# Mutating a minibinder against hemolysin-coregulated protein

The target is hemolysin-coregulated protein from Gammaproteobacteria, a member of the family that builds the tube of the bacterial type VI secretion system.

Target sequence, which may be one domain of the protein: MAIYLDFEGIKGNVTAEGFEQCVEISAVEFGVKRPITMETGKMANREVGKPTLSTVTLTKTADNSVAALFKEAVSGSSGKKATLNFVRTGSDKVETFMEYALYDCLINHYRIVAVGDEEPQENISLSFSRCEITYKDHDATNKTGSPQRAGYDLAKATPL

Starting design, a minibinder of 64 residues in three helices: GNYLSESEAAEMRQMMEAFREQYRPKMTPEEQREFERLMARAPEADAEEAFGQFMIRLMRRLAQ

Predicted complex (target, then binder):
Amino acid sequence: MAIYLDFEGIKGNVTAEGFEQCVEISAVEFGVKRPITMETGKMANREVGKPTLSTVTLTKTADNSVAALFKEAVSGSSGKKATLNFVRTGSDKVETFMEYALYDCLINHYRIVAVGDEEPQENISLSFSRCEITYKDHDATNKTGSPQRAGYDLAKATPL
Amino acid sequence: GNYLSESEAAEMRQMMEAFREQYRPKMTPEEQREFERLMARAPEADAEEAFGQFMIRLMRRLAQ
Repeated sequence: MAIYLDFEGIKGNVTAEGFEQCVEISAVEFGVKRPITMETGKMANREVGKPTLSTVTLTKTADNSVAALFKEAVSGSSGKKATLNFVRTGSDKVETFMEYALYDCLINHYRIVAVGDEEPQENISLSFSRCEITYKDHDATNKTGSPQRAGYDLAKATPL
Repeated sequence: GNYLSESEAAEMRQMMEAFREQYRPKMTPEEQREFERLMARAPEADAEEAFGQFMIRLMRRLAQ
């Protein structure tokens, strides 16, 4: 499996067909929390609050995108589209099985560190106004079957 | 050669100034001179790539 980032206006070093110049990502973290409270001994009194979605946090080895990413973190002011492509590898062709599409992204945290003999690592957090997750199950789909999709719009506080 | 637009060059300069504020105290005198040469090149279309290479080299040295 590999993770390829397509960040509008930023070029990386991926050469895989269909993903040329994407940025290769080592790890992605994203989550949601919501308050759920219940009084002790009273099962019927469960209270469910509004969700809080985290930023998307990326870990990657520094590559040819390093200056572009740092520049976006310092001076980016108009939100950009970022797509994370989760792909299967190990055949003669990579195939996407999941996409996170993030809209109106700003880089809200950028960090680069190097330790010992390791190549420099970048840690980057993306703030977004809307996200869409698309999952493609190519075993169960006889395809014409539509991909499964879910999302959330932070500006409207609604599911998509 | 090829030059960035005024707004693009301003973004490059803003980025380099932010980097200088954080990392200049950690640079050798030779690295500081190289950084200033790169800063003077900020309007050039290939300045971003050259600066990225400098960033990576500096990080490697600081890790030692």

The site is a largely hydrophobic surface with charges toward its ends. A helical stretch of the target supplies Val66, Ala67, Ala68, Phe70, Lys71, Val74 and Ser75, and a strand supplies Tyr110 and Ile112. Loops add Ala62, Asp63, Ala114, Val115, Gly116, Glu119 and Pro120. The binder meets this surface with its first and third helices.

Every structure and every effect on binding described here comes from computation, not experiment. Each candidate carries mutations in the binder and is compared with the best design so far, which at first is the starting design.

## Phenylalanine 51 to tyrosine, arginine 60 to methionine

How is predicted binding affected by mutating phenylalanine 51 to tyrosine and arginine 60 to methionine? Negatively, and by a lot.

Both positions lie in the binder's third helix. Phe51 only grazes the target's Ala67, while Arg60 forms a salt bridge with the target's Glu119 and rests against its Pro120. The candidate has no reliable placement on the target. Methionine cannot form a salt bridge, and tyrosine brings a hydroxyl toward a nonpolar surface, so either could be responsible.

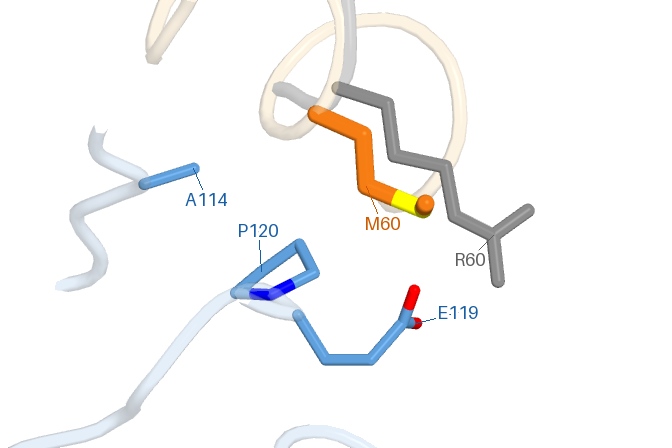
Arginine 60 to methionine, overlaid on the earlier pose, with the old side chain in gray, the new one in orange and the target's Ala114, Glu119 and Pro120 in blue. Here and below, any dashes link polar atoms that lie close in one sampled model; the description keeps to bonds found in a majority of the models.

## Glutamate 11 to aspartate, arginine 60 to histidine

True or false: glutamate 11 to aspartate with arginine 60 to histidine is predicted to cost the binder some of its binding. True, and the loss is large.

Glu11, in the binder's first helix, lies against the target's Lys71. Aspartate keeps the charge but shortens the reach. Histidine is shorter than arginine and mostly neutral, a poor partner for the target's Glu119. No dependable complex emerges, and we cannot divide the blame.

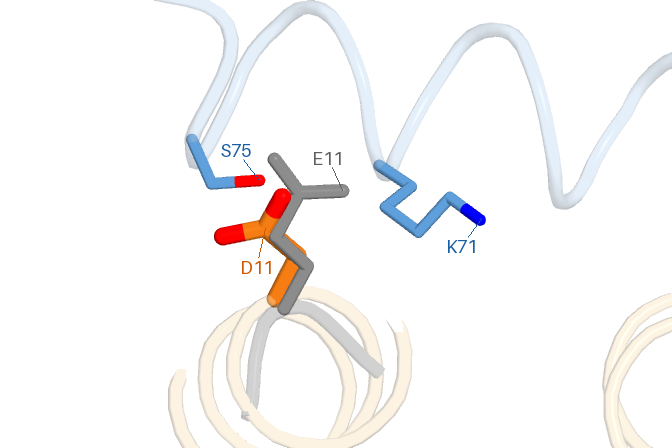
Glutamate 11 to aspartate, overlaid on the earlier pose, with the target's Lys71 and Ser75.

## Glutamate 48 to alanine

Relative to the best design so far, is the glutamate 48 to alanine candidate predicted to bind more tightly or more loosely? Much more loosely.

Glu48, in the binder's third helix, does two jobs: it fits against the target's Ala67 and Ala68, and it makes a salt bridge with Lys71. Alanine gives up both the charge and most of the side chain, and the binder's position becomes uncertain. This single mutation suggests that Glu48 is an anchor.

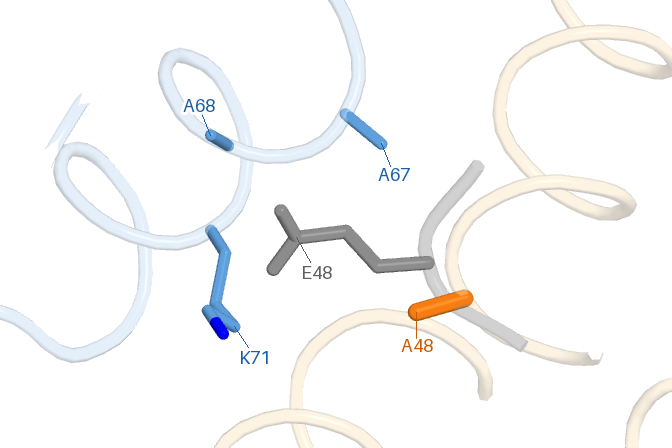
Glutamate 48 to alanine, overlaid on the earlier pose, with the target's Ala67, Ala68 and Lys71.

## Glutamate 48 to glutamine

Should we expect tighter or looser binding after glutamate 48 to glutamine? Looser.

Glutamine has nearly the shape of glutamate and still sits on the target's Ala67 and Ala68, but the salt bridge to Lys71 becomes a hydrogen bond. The binder's Met12 also loses contact with that lysine. Since the predicted loss is milder than with alanine, we can infer that shape and hydrogen bonding do part of the work and the charge adds more.

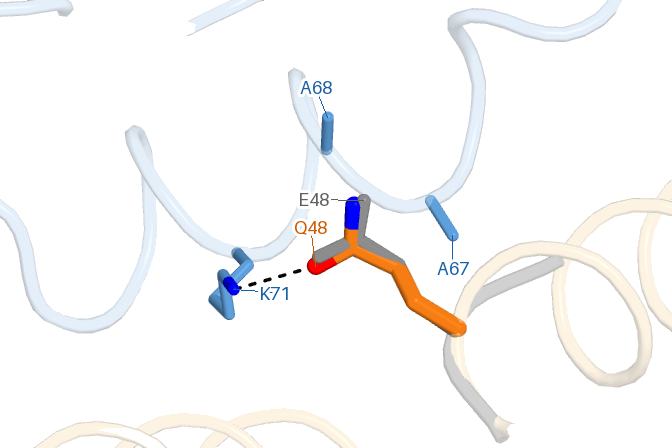
Glutamate 48 to glutamine, with the target's Ala67, Ala68 and Lys71.

## Glutamine 14 to alanine, phenylalanine 51 to tyrosine

What do glutamine 14 to alanine and phenylalanine 51 to tyrosine do to predicted binding? They weaken it greatly.

Gln14, in the binder's first helix, covers the target's Val74 and Ser75, and alanine would cover less. The candidate cannot be placed with confidence. Tyr51 has now appeared in two poor candidates, which makes it a suspect, but each time another mutation comes with it.

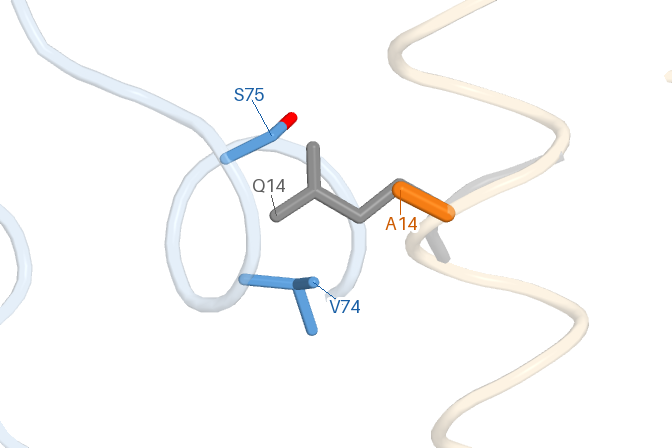
Glutamine 14 to alanine, overlaid on the earlier pose, with the target's Val74 and Ser75.

## Glutamate 11 to isoleucine

True or false: glutamate 11 to isoleucine would reduce predicted binding. True; it falls sharply.

Isoleucine puts a branched, nonpolar group where the binder's glutamate meets the target's Lys71, and no trustworthy pose remains. A long, flexible, polar side chain probably suits this edge of the site. That reading also fits the candidate carrying the shorter aspartate.

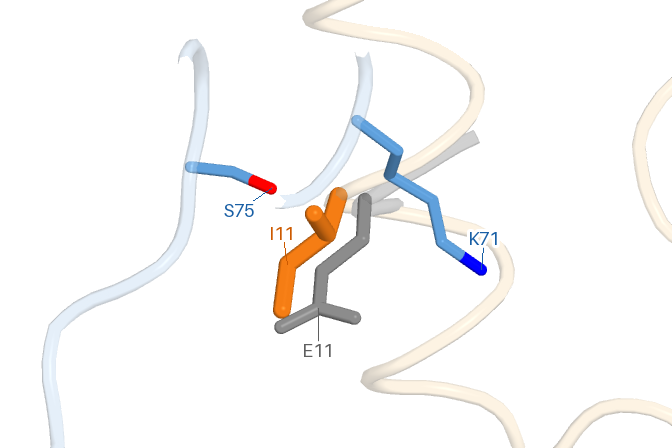
Glutamate 11 to isoleucine, overlaid on the earlier pose, with the target's Lys71 and Ser75.

## Tyrosine 23 to leucine, arginine 60 to serine

Against the best design so far, is a candidate with tyrosine 23 to leucine and arginine 60 to serine a tighter or a looser binder in the model? Far looser.

Tyr23, in the binder's first helix, just brushes the target's Ile112. Serine at 60 has neither the length nor the charge to pair with the target's Glu119. The model cannot settle on a complex. Every replacement of Arg60 has accompanied a large predicted loss, which points toward its salt bridge, although none is tested alone.

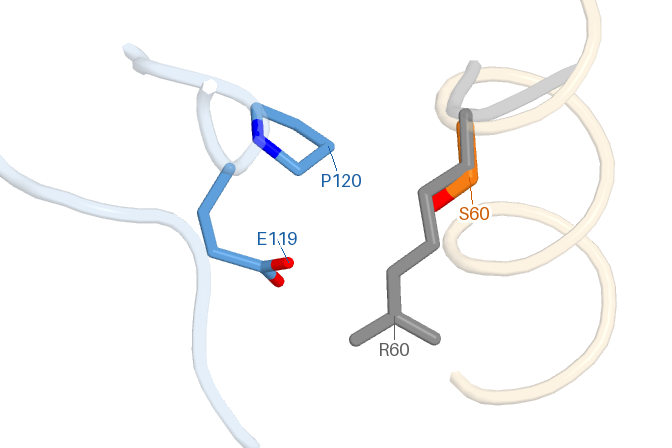
Arginine 60 to serine, overlaid on the earlier pose, with the target's Glu119 and Pro120.

## Glycine 1 to aspartate

Tighter or looser predicted binding after glycine 1 to aspartate? Neither, really.

This residue begins the binder's chain, in a loop, and makes no lasting contact with the target before or after. The added charge presumably faces solvent. The mutation is not kept.

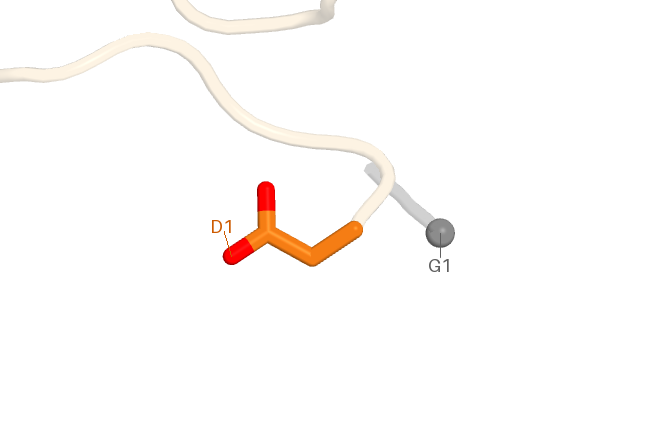
Glycine 1 to aspartate, with the old binder overlaid on the new pose and no target residue near enough to draw.

## Phenylalanine 19 to tyrosine

How is predicted binding affected by phenylalanine 19 to tyrosine? Negatively, and severely so.

Phe19, in the binder's first helix, sits against the target's Phe70, one aromatic ring meeting another. Tyrosine adds only a hydroxyl, yet the pose is no longer reliable. The hydroxyl may lack room or a hydrogen-bonding partner in this hydrophobic spot.

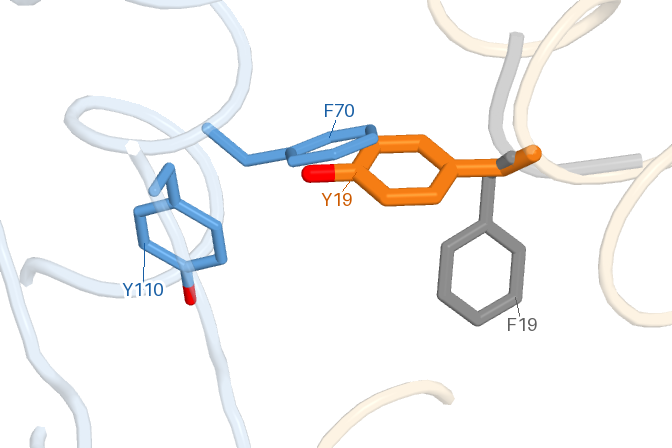
Phenylalanine 19 to tyrosine, overlaid on the earlier pose, with the target's Phe70 and Tyr110.

## Glutamate 36 to aspartate

True or false: glutamate 36 to aspartate is expected to cost the binder some binding. False; predicted binding stays about the same.

Position 36 lies in the binder's second helix, and neither side chain engages the target. Shortening an acid seems to matter little so far from the interface. The starting design remains the best so far.

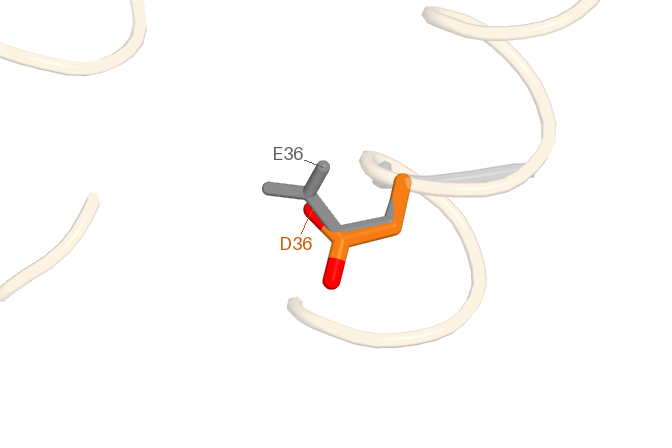
Glutamate 36 to aspartate, with no target residue near enough to draw.

## Phenylalanine 19 to arginine

Compared with the best design so far, is the phenylalanine 19 to arginine candidate predicted to be tighter or looser? Looser, by a wide margin.

The ring that meets the target's Phe70 gives way to a flexible, charged chain, and the binder finds no convincing position. Arginine can stack on aromatic rings, but burying its charge is costly, and that cost probably dominates here.

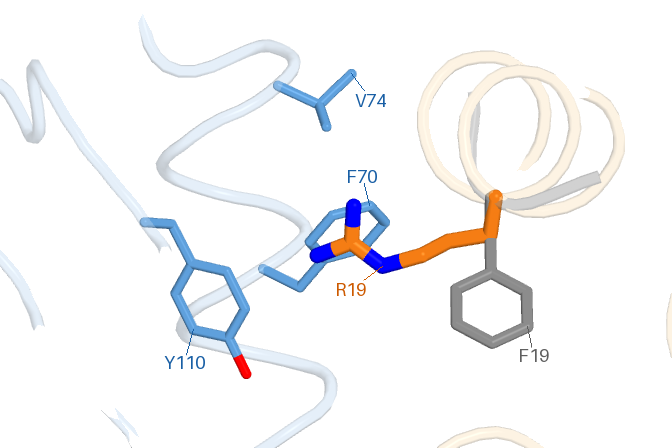
Phenylalanine 19 to arginine, overlaid on the earlier pose, with the target's Phe70, Val74 and Tyr110.

## Methionine 15 to tyrosine

Does methionine 15 to tyrosine give tighter or looser binding in the model? Much looser.

Met15, in the binder's first helix, fits against the target's Phe70 and Lys71. Methionine can bend to suit a narrow space, whereas tyrosine's ring is broad and rigid. The resulting pose is doubtful, and crowding against the target's helix is a likely reason.

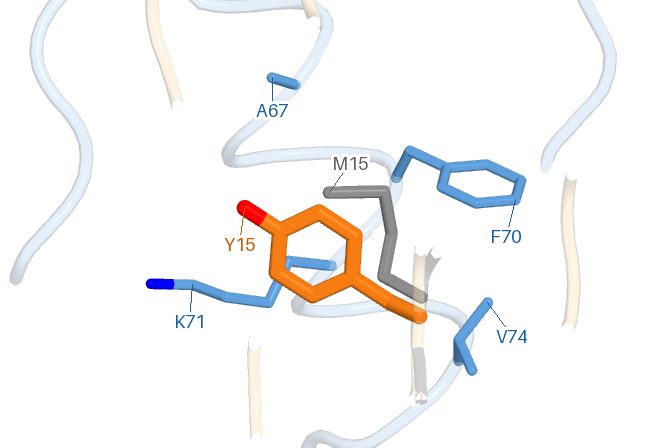
Methionine 15 to tyrosine, with the target's Ala67, Phe70, Lys71 and Val74.

## Phenylalanine 19 to leucine

How does predicted binding respond to phenylalanine 19 to leucine? It drops steeply.

Leucine keeps the position hydrophobic but offers the target's Phe70 a smaller, branched surface, and no secure pose results. Taken with tyrosine and arginine, this suggests that being nonpolar is not enough, and neither is being aromatic. The position seems to need phenylalanine's particular shape.

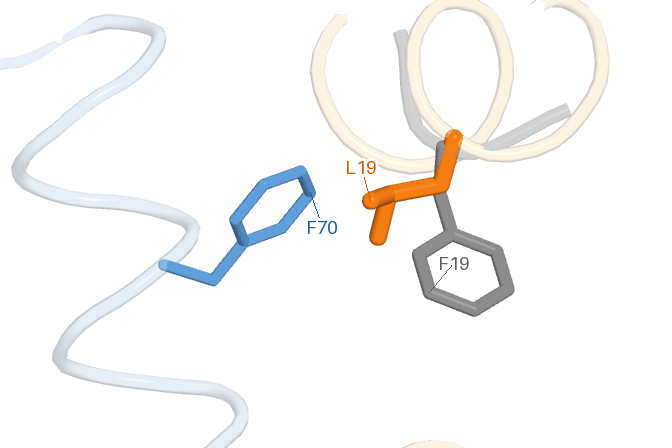
Phenylalanine 19 to leucine, overlaid on the earlier pose, with the target's Phe70.

## Proline 43 to aspartate

True or false: proline 43 to aspartate would cost the binder some predicted binding. False; it gains binding in the model.

Position 43 is in the loop between the binder's second and third helices, and neither residue makes sustained contact with the target. Elsewhere, the binder's Gln14 loses its contact with the target's Ser75. The contacts do not explain the gain, though removing a rigid proline might let the helices settle differently. This candidate becomes the best design so far, and Asp43 is carried forward.

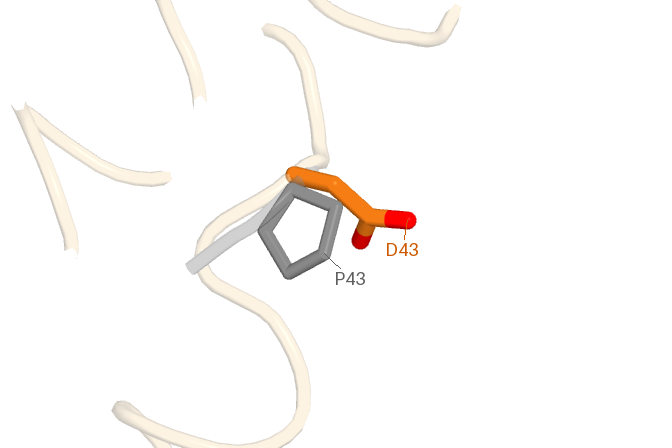
Proline 43 to aspartate, with no target residue near enough to draw.

## Methionine 12 to leucine

Relative to the best design so far, now carrying Asp43, is methionine 12 to leucine predicted to tighten or loosen binding? To loosen it greatly.

Met12, in the binder's first helix, leans on the target's Lys71, which leucine only skims. The binder's Gln14 also comes away from the target's Val74. A branched side chain may shift the first helix, but these modest contact changes do not fully account for so large a loss.

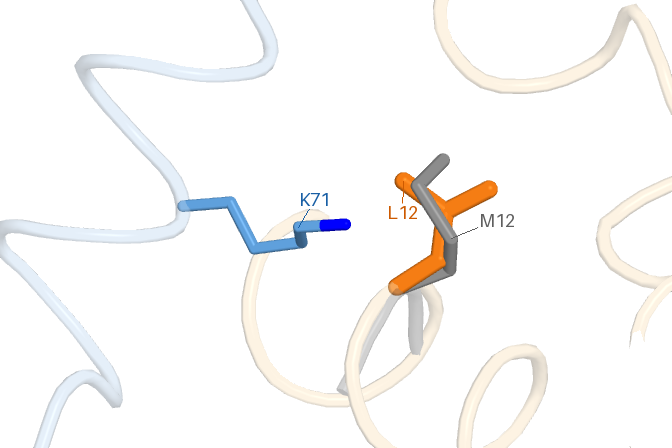
Methionine 12 to leucine, with the target's Lys71.

## Glutamate 11 to aspartate, methionine 59 to arginine

Tighter or looser predicted binding after glutamate 11 to aspartate and methionine 59 to arginine? Far looser.

Met59, in the binder's third helix, nestles against the target's Ile112 and Pro120, where arginine would bring a charge onto nonpolar surface. Aspartate again shortens the side chain beside the target's Lys71. The model gives no firm arrangement, and either mutation could be the cause.

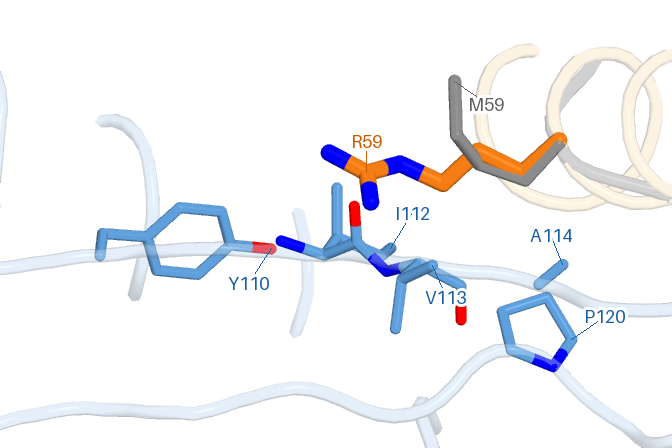
Methionine 59 to arginine, overlaid on the earlier pose, with the target's Tyr110, Ile112, Val113, Ala114 and Pro120.

## Phenylalanine 19 to tyrosine, phenylalanine 51 to tyrosine

How is predicted binding affected by mutating both phenylalanine 19 and phenylalanine 51 to tyrosine? Very negatively.

The original rings meet the target's Phe70 and, lightly, its Ala67. With a hydroxyl on each, the binder has no well-defined place on the target. Tyr19 alone caused a large predicted loss in the starting design, so we learn little new about Tyr51.

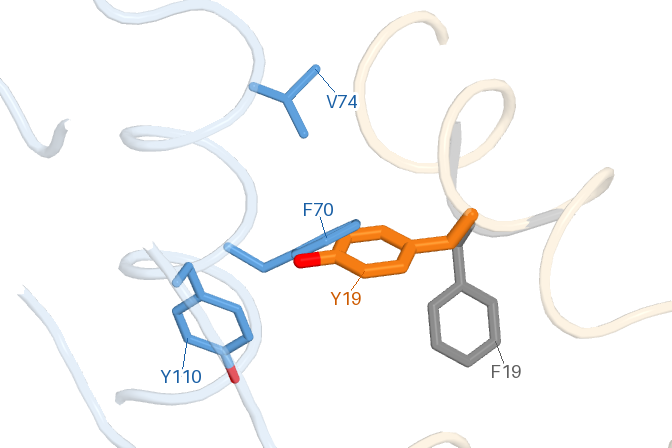
Phenylalanine 19 to tyrosine, overlaid on the earlier pose, with the target's Phe70, Val74 and Tyr110.

## Methionine 15 to alanine, phenylalanine 54 to tyrosine

True or false: methionine 15 to alanine with phenylalanine 54 to tyrosine would lower predicted binding. False; predicted binding improves.

Small as it is, Ala15 still touches the target's Phe70 and Lys71. Position 54, in the binder's third helix, has no stable target contact with either ring. The binder's Glu11 and Gln14 gain contacts with the target's Ser75, and its Phe51 settles onto the target's Ala67, while its Met12 slips from Lys71.

A smaller residue at 15 may let the helices approach the target more closely, which fits the result with bulky tyrosine there. Tyr54 could also act through the binder's fold, so neither mutation gets sole credit. Both join Asp43 in the new best design so far.

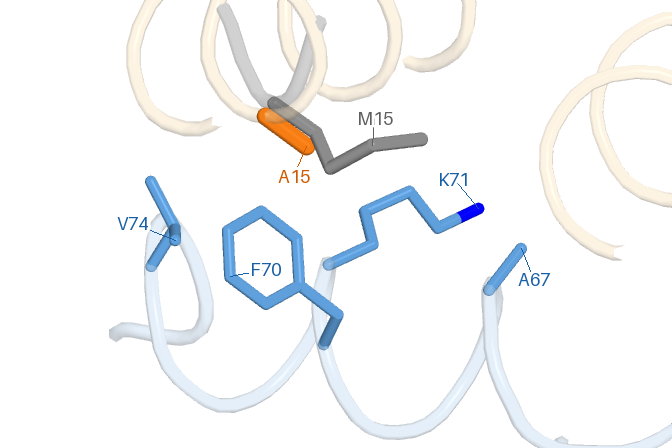
Methionine 15 to alanine, with the target's Ala67, Phe70, Lys71 and Val74.

## Methionine 12 to tryptophan, alanine 15 to tryptophan

Next to the best design so far, is a candidate with methionine 12 to tryptophan and alanine 15 to tryptophan predicted to be tighter or looser? Much looser.

The binder's Met12 now only grazes the target's Lys71, while Ala15 sits against Phe70 and Lys71. With the largest side chain at both positions, a helical turn apart, no credible pose is found. Crowding is plausible, though we cannot tell which tryptophan matters more.

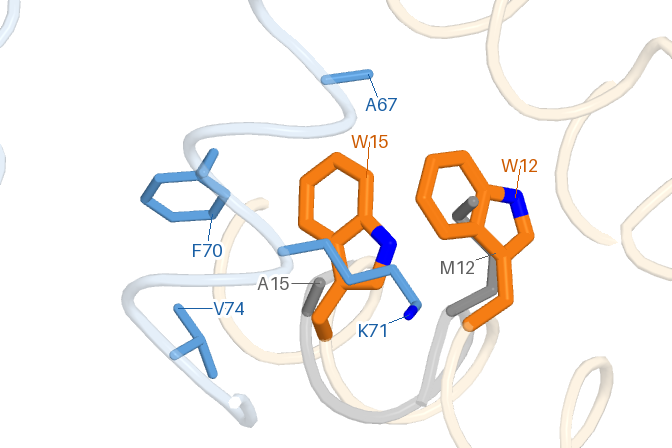
Alanine 15 to tryptophan and methionine 12 to tryptophan, overlaid on the earlier pose, with the target's Ala67, Phe70, Lys71 and Val74.

## The resulting design

The best design overall combines proline 43 to aspartate, methionine 15 to alanine and phenylalanine 54 to tyrosine. Its interface is modelled with confidence, and it is predicted to bind far better than the start.

Final sequence: GNYLSESEAAEMRQAMEAFREQYRPKMTPEEQREFERLMARADEADAEEAFGQYMIRLMRRLAQ

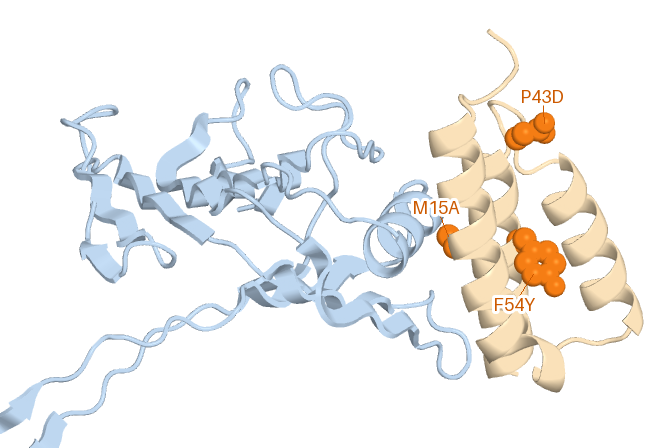
The whole final complex, with the target in pale blue, the binder in pale orange and the side chains that differ from the start as orange spheres.

## What this target wants from a binder

The predictions favor a hydrophobic center around the target's Phe70, formed by the binder's Ala15, Phe19, Phe51 and Met55. Position 19 prefers phenylalanine to every alternative tried, and position 15 appears to suit a small residue. The binder's Ala18, Ile56, Met59 and Ala63 extend the nonpolar cover over the target's Val74, Val66, Ile112, Pro120 and Val115, though none of them is tested alone.

Toward the ends, the predictions favor complementary charges: Glu48 for the target's Lys71 and, on less direct evidence, Arg60 for its Glu119. The binder's long polar Glu11 and Gln14 line the edge at the target's Ser75. Methionine remains the preferred residue at 12, even though its own contact is slight in the final design.

The predictions argue against large rings at 15, shorter or branched residues at 11, removing the charge at 48, and adding hydroxyls or charges to the hydrophobic center. Positions away from the target still deserve attention, since a loop mutation with no steady contact of its own improves predicted binding.